The target was an integrase from Actinomycetes, possibly a single domain of it.

Target sequence: MRRDIAAAGSAAVAKNGYVTAIDVLLGAGWVRPEKVEDWRRGRAPYLEQVIVASLPKIGAAMRVFRSWAESTGLRPSETVYVSWTRDRRQLRFSKPGDPNIERAYRTLIVE

Starting nanobody, numbered sequentially along its chain: EVQLVESGGGLVQAGGSLRLSCVASGISIRYHPAAWYRQPPGNERDWVATIEGSLTSYADSVKGRFTVSRDNAKNTLYLQMNSLEPEDTATYYCWDDKLRIWGQGTLVTVSS

A model of the two together, with the target as the first chain:
């Protein structure tokens, strides 16, 4: 798990100059790009509904991602995810919408 | 100082094509999610297309006809518009999602 997350994180930073939790999930193969698009379009109520992994497995991966990010010296940056629609509604990541879980998802790692 | 400037709009007949450009100045946008919106006359500004990393997405009304892309060396976002229809008539705006800023807009008029 850690080696795969570190590889996905490093690749995204090299390519884009930053890495998101979604990049990690895509790199792990736990969500397809088409399903991320569905969620961005407001067609899924929360991101975890379209992720093909158990909640404990996702939670473990998020913790490993945060630990890896800290080891890199790269800076965390919080952003807002809004729908790709006219009304630009704030998107939700988890079923309960717990503020700490939501913030973890919105925190990207920037060069 | 930090600005987005759209260009490439104009008058075109139905079935025609246009390529819009959005040049960023004052800061690099190569890592920023970016989008095109359009405001038809007398209507609200609607989402058209987004590019975020390697992901692109399009409003249903333009899918298959419009293509969003970017050239990081030129700090420029593009919108290629093909098979234009009168309903595509609008002022097109560039949006940078990280900076939360708009460009000034470029007018596209599609005549029948």
């Amino acid at each position: 798990m850690r080696r795969d997350i570190a590889a996905a994180g490093s690749a995204a930073v090299a390519k884009n100059g930053y890495v998101t939790a979604i990049d990690v999930l895509l790199g792990a193969g736990w969500v397809r790009p088409e399903k991320v698009e569905d969620w961005r379009r407001g067609r899924a109520p929360y991101l975890e509904q379209v992720i093909v992994a158990s909640l404990p497995k996702i939670g473990a991966a998020m913790r490993v991602f945060r630990s890896w990010a800290e080891s890199t010296g790269l800076r965390p940056s919080e952003t807002v995810y809004v729908s790709w629609t006219r009304d630009r509604r704030q998107l939700r990541f988890s079923k309960p919408g717990d503020p700490n879980i939501e913030r973890a998802y919105r925190t990207l790692i920037v060069e | 100082e930090v600005q987005l400037v759209e260009s490439g709009g104009g008058l075109v007949q139905a079935g025609g094509s246009l390529r819009l450009s959005c040049v960023a100045s004052g800061i690099s946008i190569r890592y920023h999610p970016a989008a095109w919106y359009r405001q038809p006359p007398g209507n609200e500004r609607d989402w058209v297309a987004t590019i975020e990393g390697s992901l692109t997405s399009y409003a249903d009304s333009v899918k298959g006809r419009f293509t969003v892309s970017r050239d990081n060396a030129k700090n420029t976002l593009y919108l290629q518009m093909n098979s234009l229809e009168p309903e595509d008539t609008a002022t097109y705006y560039c949006w940078d999602d990280k900076l939360r800023i708009w460009g000034q807009g470029t007018l596209v008029t599609v005549s029948s």

All structures and binding effects described here were computed, and none was measured.

The first variant, G53S/K98N, was predicted to strengthen binding. The binder's Gly53 in CDR2 had only grazed the target, whereas serine packed against the target's Tyr18 and hydrogen-bonded to Tyr18 and Asp23. The neighboring binder Ser54 also bonded to Asp23. In CDR3, Lys98 had made almost no contact, but asparagine bonded to the target's Thr79 and the backbone of Val80. Both small polar side chains found partners, so neither could take sole credit. This variant became the running best.

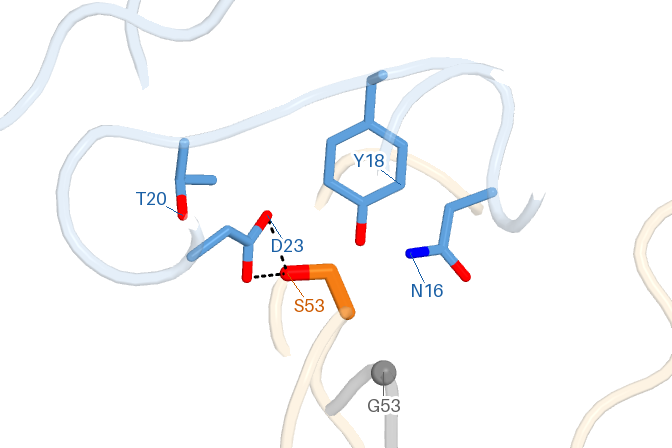
G53S near the target's Asn16, Tyr18 and Asp23, with the old side chain gray, the new one orange and target residues blue. In every panel, a dashed line is a polar contact in that particular model; the discussion ignores those that don't recur across predictions.

T50L/W95E was predicted to be very harmful. The binder's Thr50 in CDR2 had packed against and hydrogen-bonded to the target's Trp84, while Trp95 in CDR3 had rested on the target's Arg88. Leucine removed a hydroxyl, and glutamate replaced a broad ring with a charge. The variant could not be placed reliably on the target, and either substitution might have been responsible.

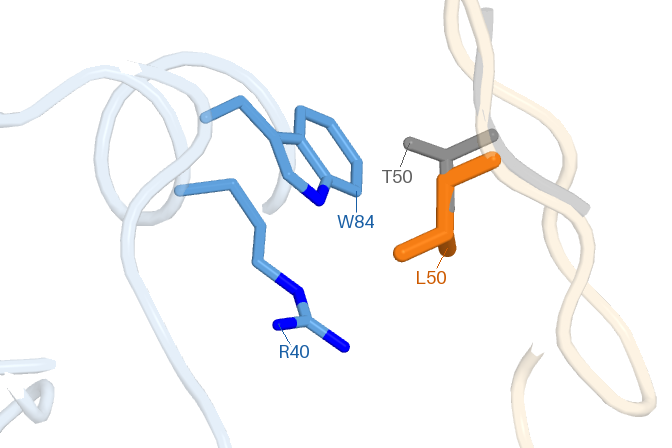
T50L with the target's Arg40 and Trp84.

Y31I/S57I also underperformed badly in silico. The binder's Tyr31 in CDR1 had lain against the target's Tyr18 and Val110, and Ser57 in CDR2 against Glu37 and Trp84. Both became branched, nonpolar side chains. No dependable model of the complex emerged to show which change mattered.

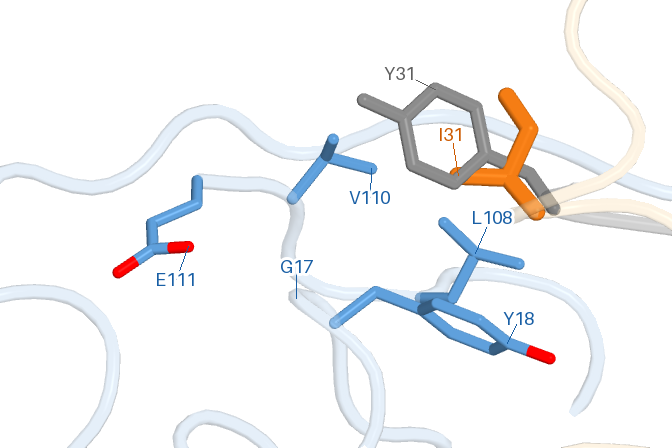
Y31I near the target's Tyr18, Leu108 and Val110.

For Y31G/S53G/S54N/W95Y, the predicted effect was strongly negative. These substitutions stripped away the binder side chains at 31 and 53 that met the target's Tyr18, altered the Ser54 that bonded to Asp23, and shrank the ring lying on Arg88. The binding mode became uncertain, plausibly because several supports were disturbed at once.

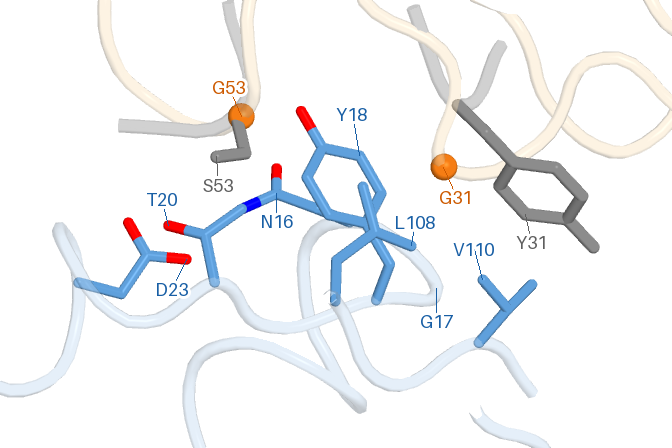
S53G and Y31G around the target's Asn16, Tyr18, Asp23 and Val110.

S53D/N98D was predicted to weaken binding severely. The binder's Ser53 had bonded to the target's acidic Asp23, and Asn98 to Thr79 and the Val80 backbone. Aspartate normally cannot donate a side-chain hydrogen bond, and at 53 it would put two negative charges close together. These explanations remained inferences, since the variant had no trustworthy placement.

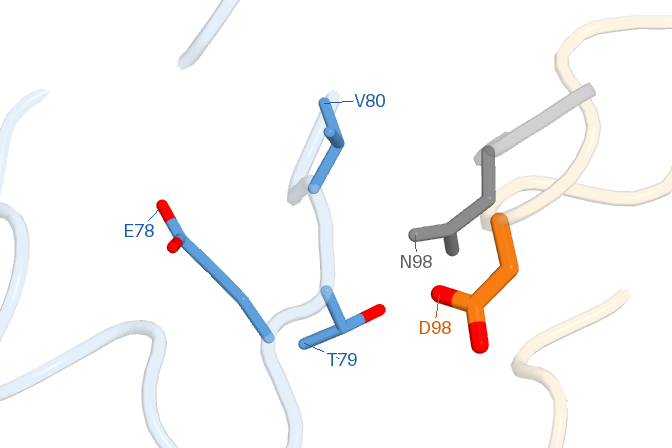
N98D, laid onto the earlier design's pose, with the target's Glu78, Thr79 and Val80.

D97S, in CDR3, outperformed the running best in silico and was carried forward. The binder's Asp97 had formed a salt bridge with the target's Arg40 and packed on Val82, while serine merely brushed Val80. The gains appeared elsewhere: the binder's His32 bonded to the target's Thr79, Trp47 packed against Thr85, and Ser53 added a bond to Tyr18. The salt bridge was apparently dispensable, and the benefit may have come from how the surrounding residues settled.

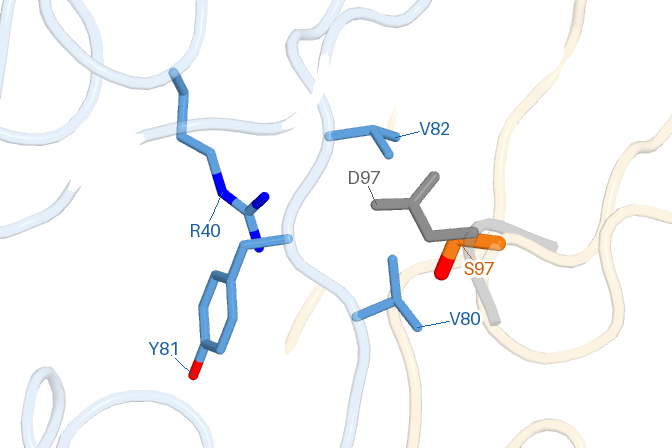
D97S with the target's Arg40, Val80 and Val82.

E52D, in CDR2, was predicted to be harmful. The binder's Glu52 had both paired with the target's Arg40 and packed against Trp84. Aspartate, one carbon shorter, kept the salt bridge but no longer reached the ring. That lost packing probably accounted for the cost in this background.

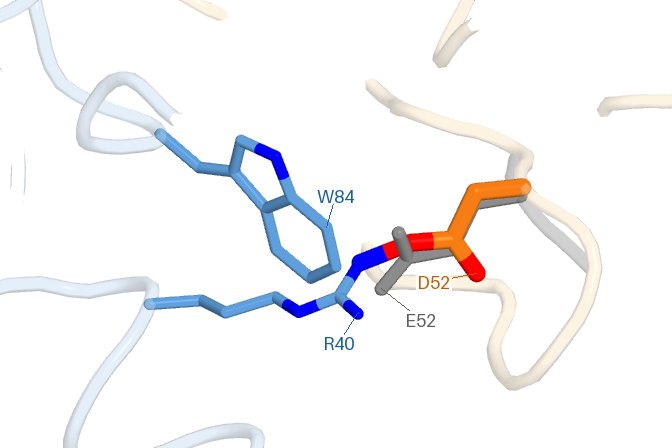
E52D beside the target's Arg40 and Trp84.

Y31I on its own was predicted to be helpful, and it joined the running best. Isoleucine kept the packing on the target's Tyr18 but gave up Val110. The binder's Leu55 gained contact with the target's Glu37, while His32 lost its bond to Thr79. A compact hydrophobic side chain seemed sufficient against Tyr18, although this exchange of contacts did not clearly explain the gain. The result cast suspicion on S57I in the earlier pair, with the caveat that position 97 had changed since then.

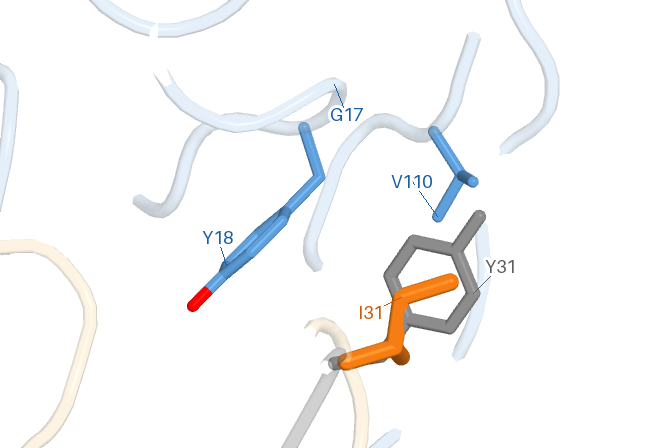
Y31I with the target's Gly17, Tyr18 and Val110.

R100K was predicted to be harmless but brought no benefit, and it was set aside. The binder's Arg100 in CDR3 had scarcely reached the target's Val82, and lysine made no lasting contact. Swapping one positive side chain for another at the rim of the interface left little to gain or lose.

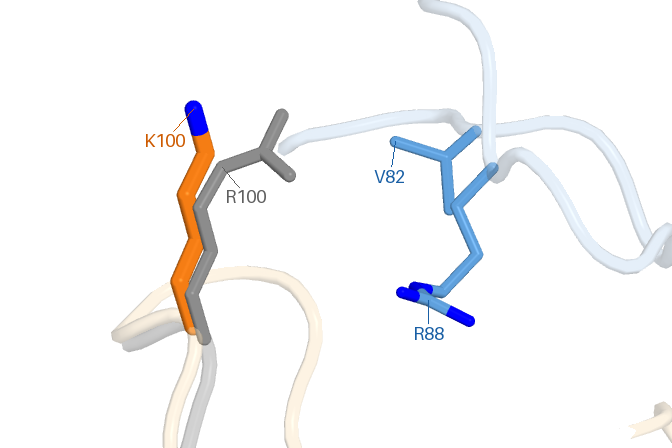
R100K near the target's Val82 and Arg88.

The predicted effect of S57T was negative. The binder's Ser57 had hydrogen-bonded to Glu37 on a target helix. Threonine still packed against Glu37 and Trp84 but lost that bond, and the nanobody shifted. New interactions formed, including a salt bridge from the binder's Arg30 to the target's Glu111, while Arg30 lost its backbone bond to Tyr18 and the framework lost contacts with Thr85. The site seemed to have little room for an extra methyl group.

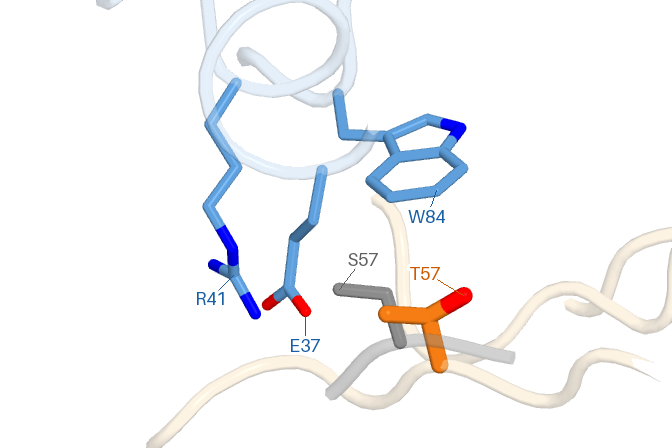
S57T among the target's Glu37, Arg41 and Trp84.

S57T/Y58K fell far below the running best in silico. This time the binder's Thr57 kept the bond to the target's Glu37, so losing that bond could not be the whole story at 57. The binder's Tyr58 had made a backbone hydrogen bond to the target's Arg41, whereas lysine hardly touched it. Because threonine alone had cost less, Y58K probably added to the damage, perhaps by bringing a positive charge toward the arginine.

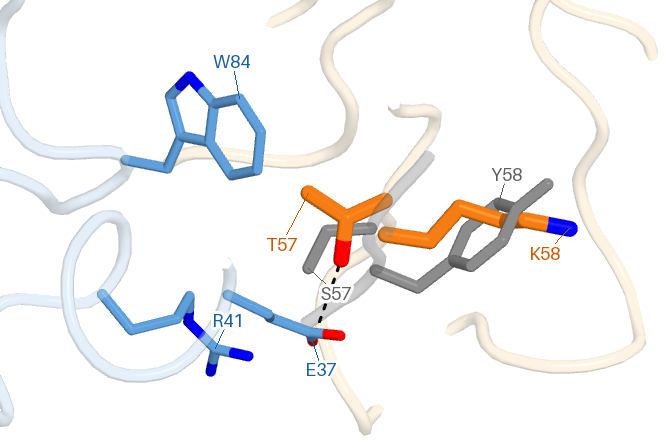
S57T and Y58K with the target's Glu37, Arg41 and Trp84.

A34V/E52D/S97D/R100K was predicted to strengthen binding and became the running best. Neither alanine nor valine at 34, in CDR1, had lasting contact with the target, and nor did Lys100. The binder's Asp52 again kept the target's Arg40 while losing Trp84, the restored Asp97 packed on Val82, and Asp60 in the framework gained a salt bridge with the target's Arg41.

These contacts explained the result poorly. Earlier, E52D had been unfavorable, R100K neutral, and serine preferable to aspartate at 97. Val34 might have adjusted the loops from within the binder, but it was never tested alone, so the gain belonged to the combination.

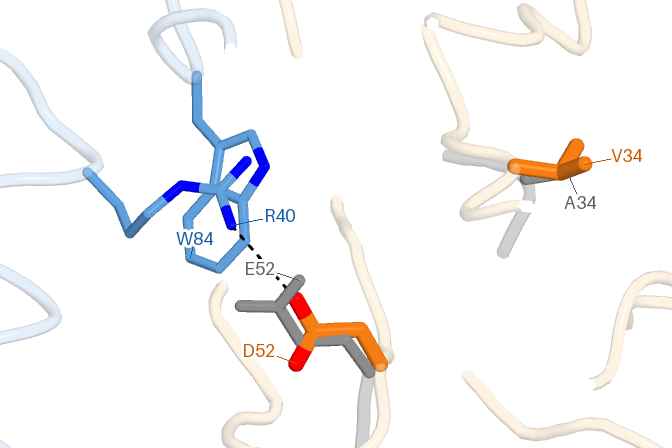
E52D and A34V, with the target's Arg40 and Trp84.

D52E/S53G was predicted to be strongly harmful. The binder's Glu52 recovered its packing on the target's Trp84, but Gly53 surrendered the hydrogen bonds to Tyr18 and Asp23. The binder also lost the bonds from Ser54 to Asp23 and from the Arg30 backbone to Tyr18, along with Leu55's packing on Val36. Since glutamate at 52 had served well before, removing the serine was the likelier cause.

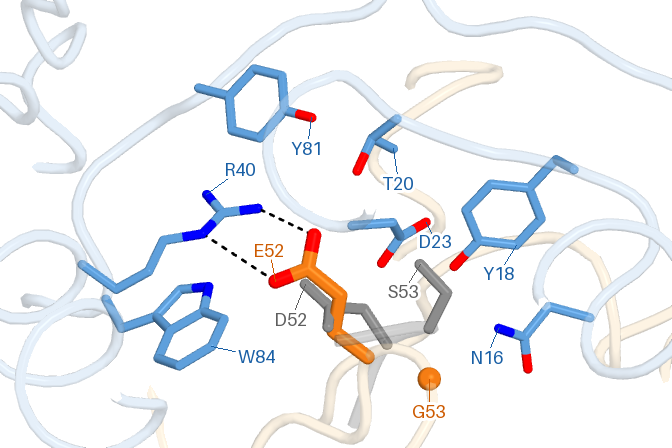
D52E and S53G with the target's Tyr18, Asp23, Arg40 and Trp84.

S53Y underperformed the running best in silico. The large ring spread across the target's Tyr18, Thr20, Thr79, Tyr81 and Leu108, and it hydrogen-bonded to Thr79. However, serine's bonds to Tyr18 and Asp23 disappeared, as did the backbone bond from the binder's Arg30 to Tyr18. Broader packing apparently could not replace that polar network.

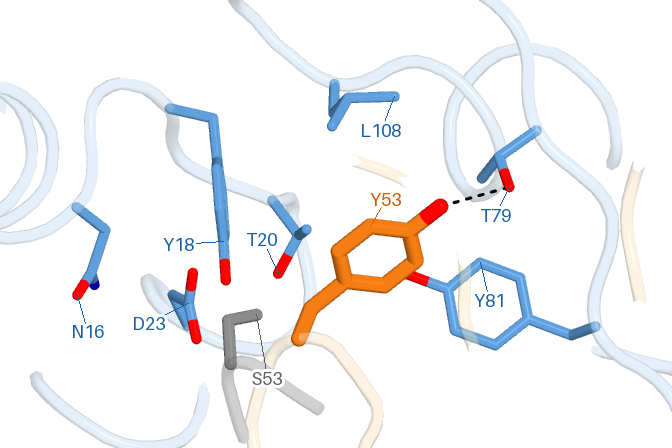
S53Y among the target's Tyr18, Thr20, Asp23, Thr79, Tyr81 and Leu108.

The reversion I31Y was predicted to weaken binding. Tyrosine stayed on the target's Tyr18 and regained Val110, and the binder's Pro33 came to rest on Trp84, but Asp60 lost its salt bridge with the target's Arg41. The larger ring may have changed how the nanobody sat. Isoleucine had now been preferred in two backgrounds, despite touching less of the target.

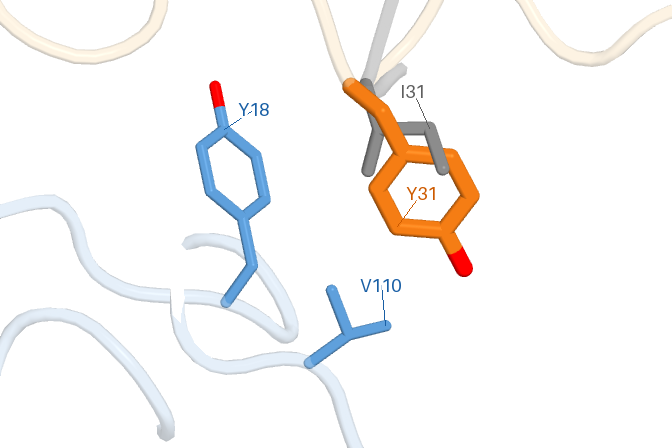
I31Y with the target's Tyr18 and Val110.

For S53F, the predicted effect was sharply negative. Phenylalanine packed on the target's Tyr18, Thr20, Thr79 and Tyr81 and made a backbone bond to Tyr18, but offered nothing to Asp23. The binder's Arg30 again lost its bond to Tyr18, and a new salt bridge from Asp97 to the target's Arg40 did not compensate. Lacking a hydroxyl to bond with Thr79 may have been why this ring fared worse than tyrosine.

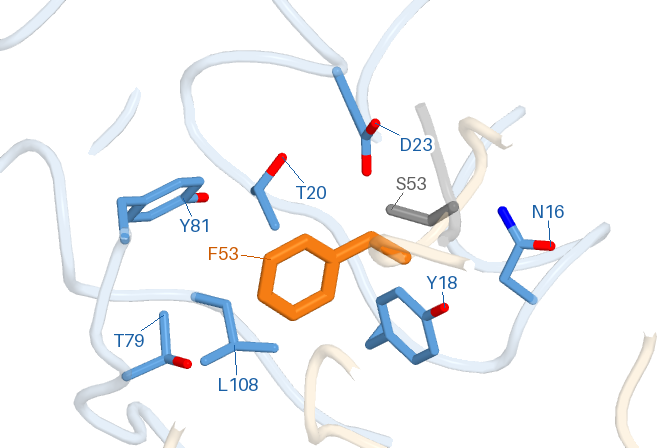
S53F among the target's Tyr18, Thr20, Asp23, Thr79 and Tyr81.

The best design overall carried Y31I/A34V/E52D/G53S/K98N/R100K relative to the start. It far outperformed the starting nanobody in silico, and its interface was modelled with confidence.

Final sequence: EVQLVESGGGLVQAGGSLRLSCVASGISIRIHPVAWYRQPPGNERDWVATIDSSLTSYADSVKGRFTVSRDNAKNTLYLQMNSLEPEDTATYYCWDDNLKIWGQGTLVTVSS

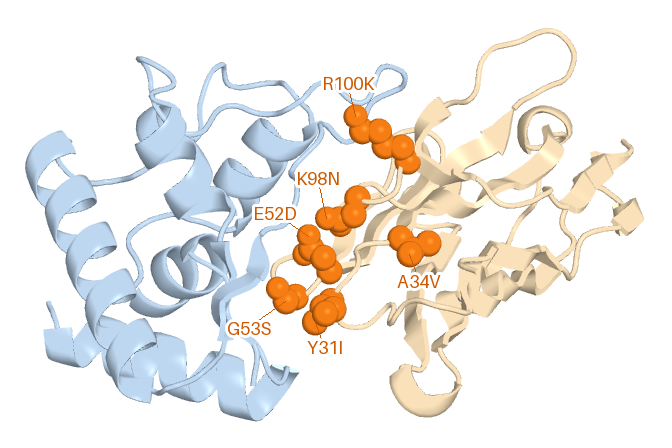
The final complex, with the target pale blue, the binder pale orange and side chains that differ from the start as orange spheres.

Above all, the predictions favored a small hydrogen-bond donor at binder position 53, facing the target's Tyr18 and Asp23. Serine filled that role, supported by Ser54, the Arg30 backbone and a compact hydrophobic Ile31. Every variant that replaced Ser53 with glycine, aspartate or an aromatic residue fared worse. Against the target's Glu37 and Arg41, the predictions favored an unbranched Ser57 and retention of Tyr58. Asn98 provided a neutral polar partner for the target's Thr79, though it was never changed alone.

The target's arginines met acids and aromatic rings: Arg40 paired with the binder's Asp52, Arg41 and Arg43 with Asp60, and Arg86 with Glu44 and Asp46, while Arg88 packed against Tyr37, Trp95 and Trp102. The binder's Trp47, Thr50 and Leu55 covered the target's Trp84. Most of these contacts were not tested individually, and the preferred residues at 52 and 97 appeared to depend on the rest of the sequence.

The predictions argued against bulk at 53, branching at 57, a positive charge at 58, and changing Thr50 and Trp95 together. Extra packing or a new salt bridge generally did not pay when it came at the expense of the hydrogen bonds around the target's Tyr18 and Asp23.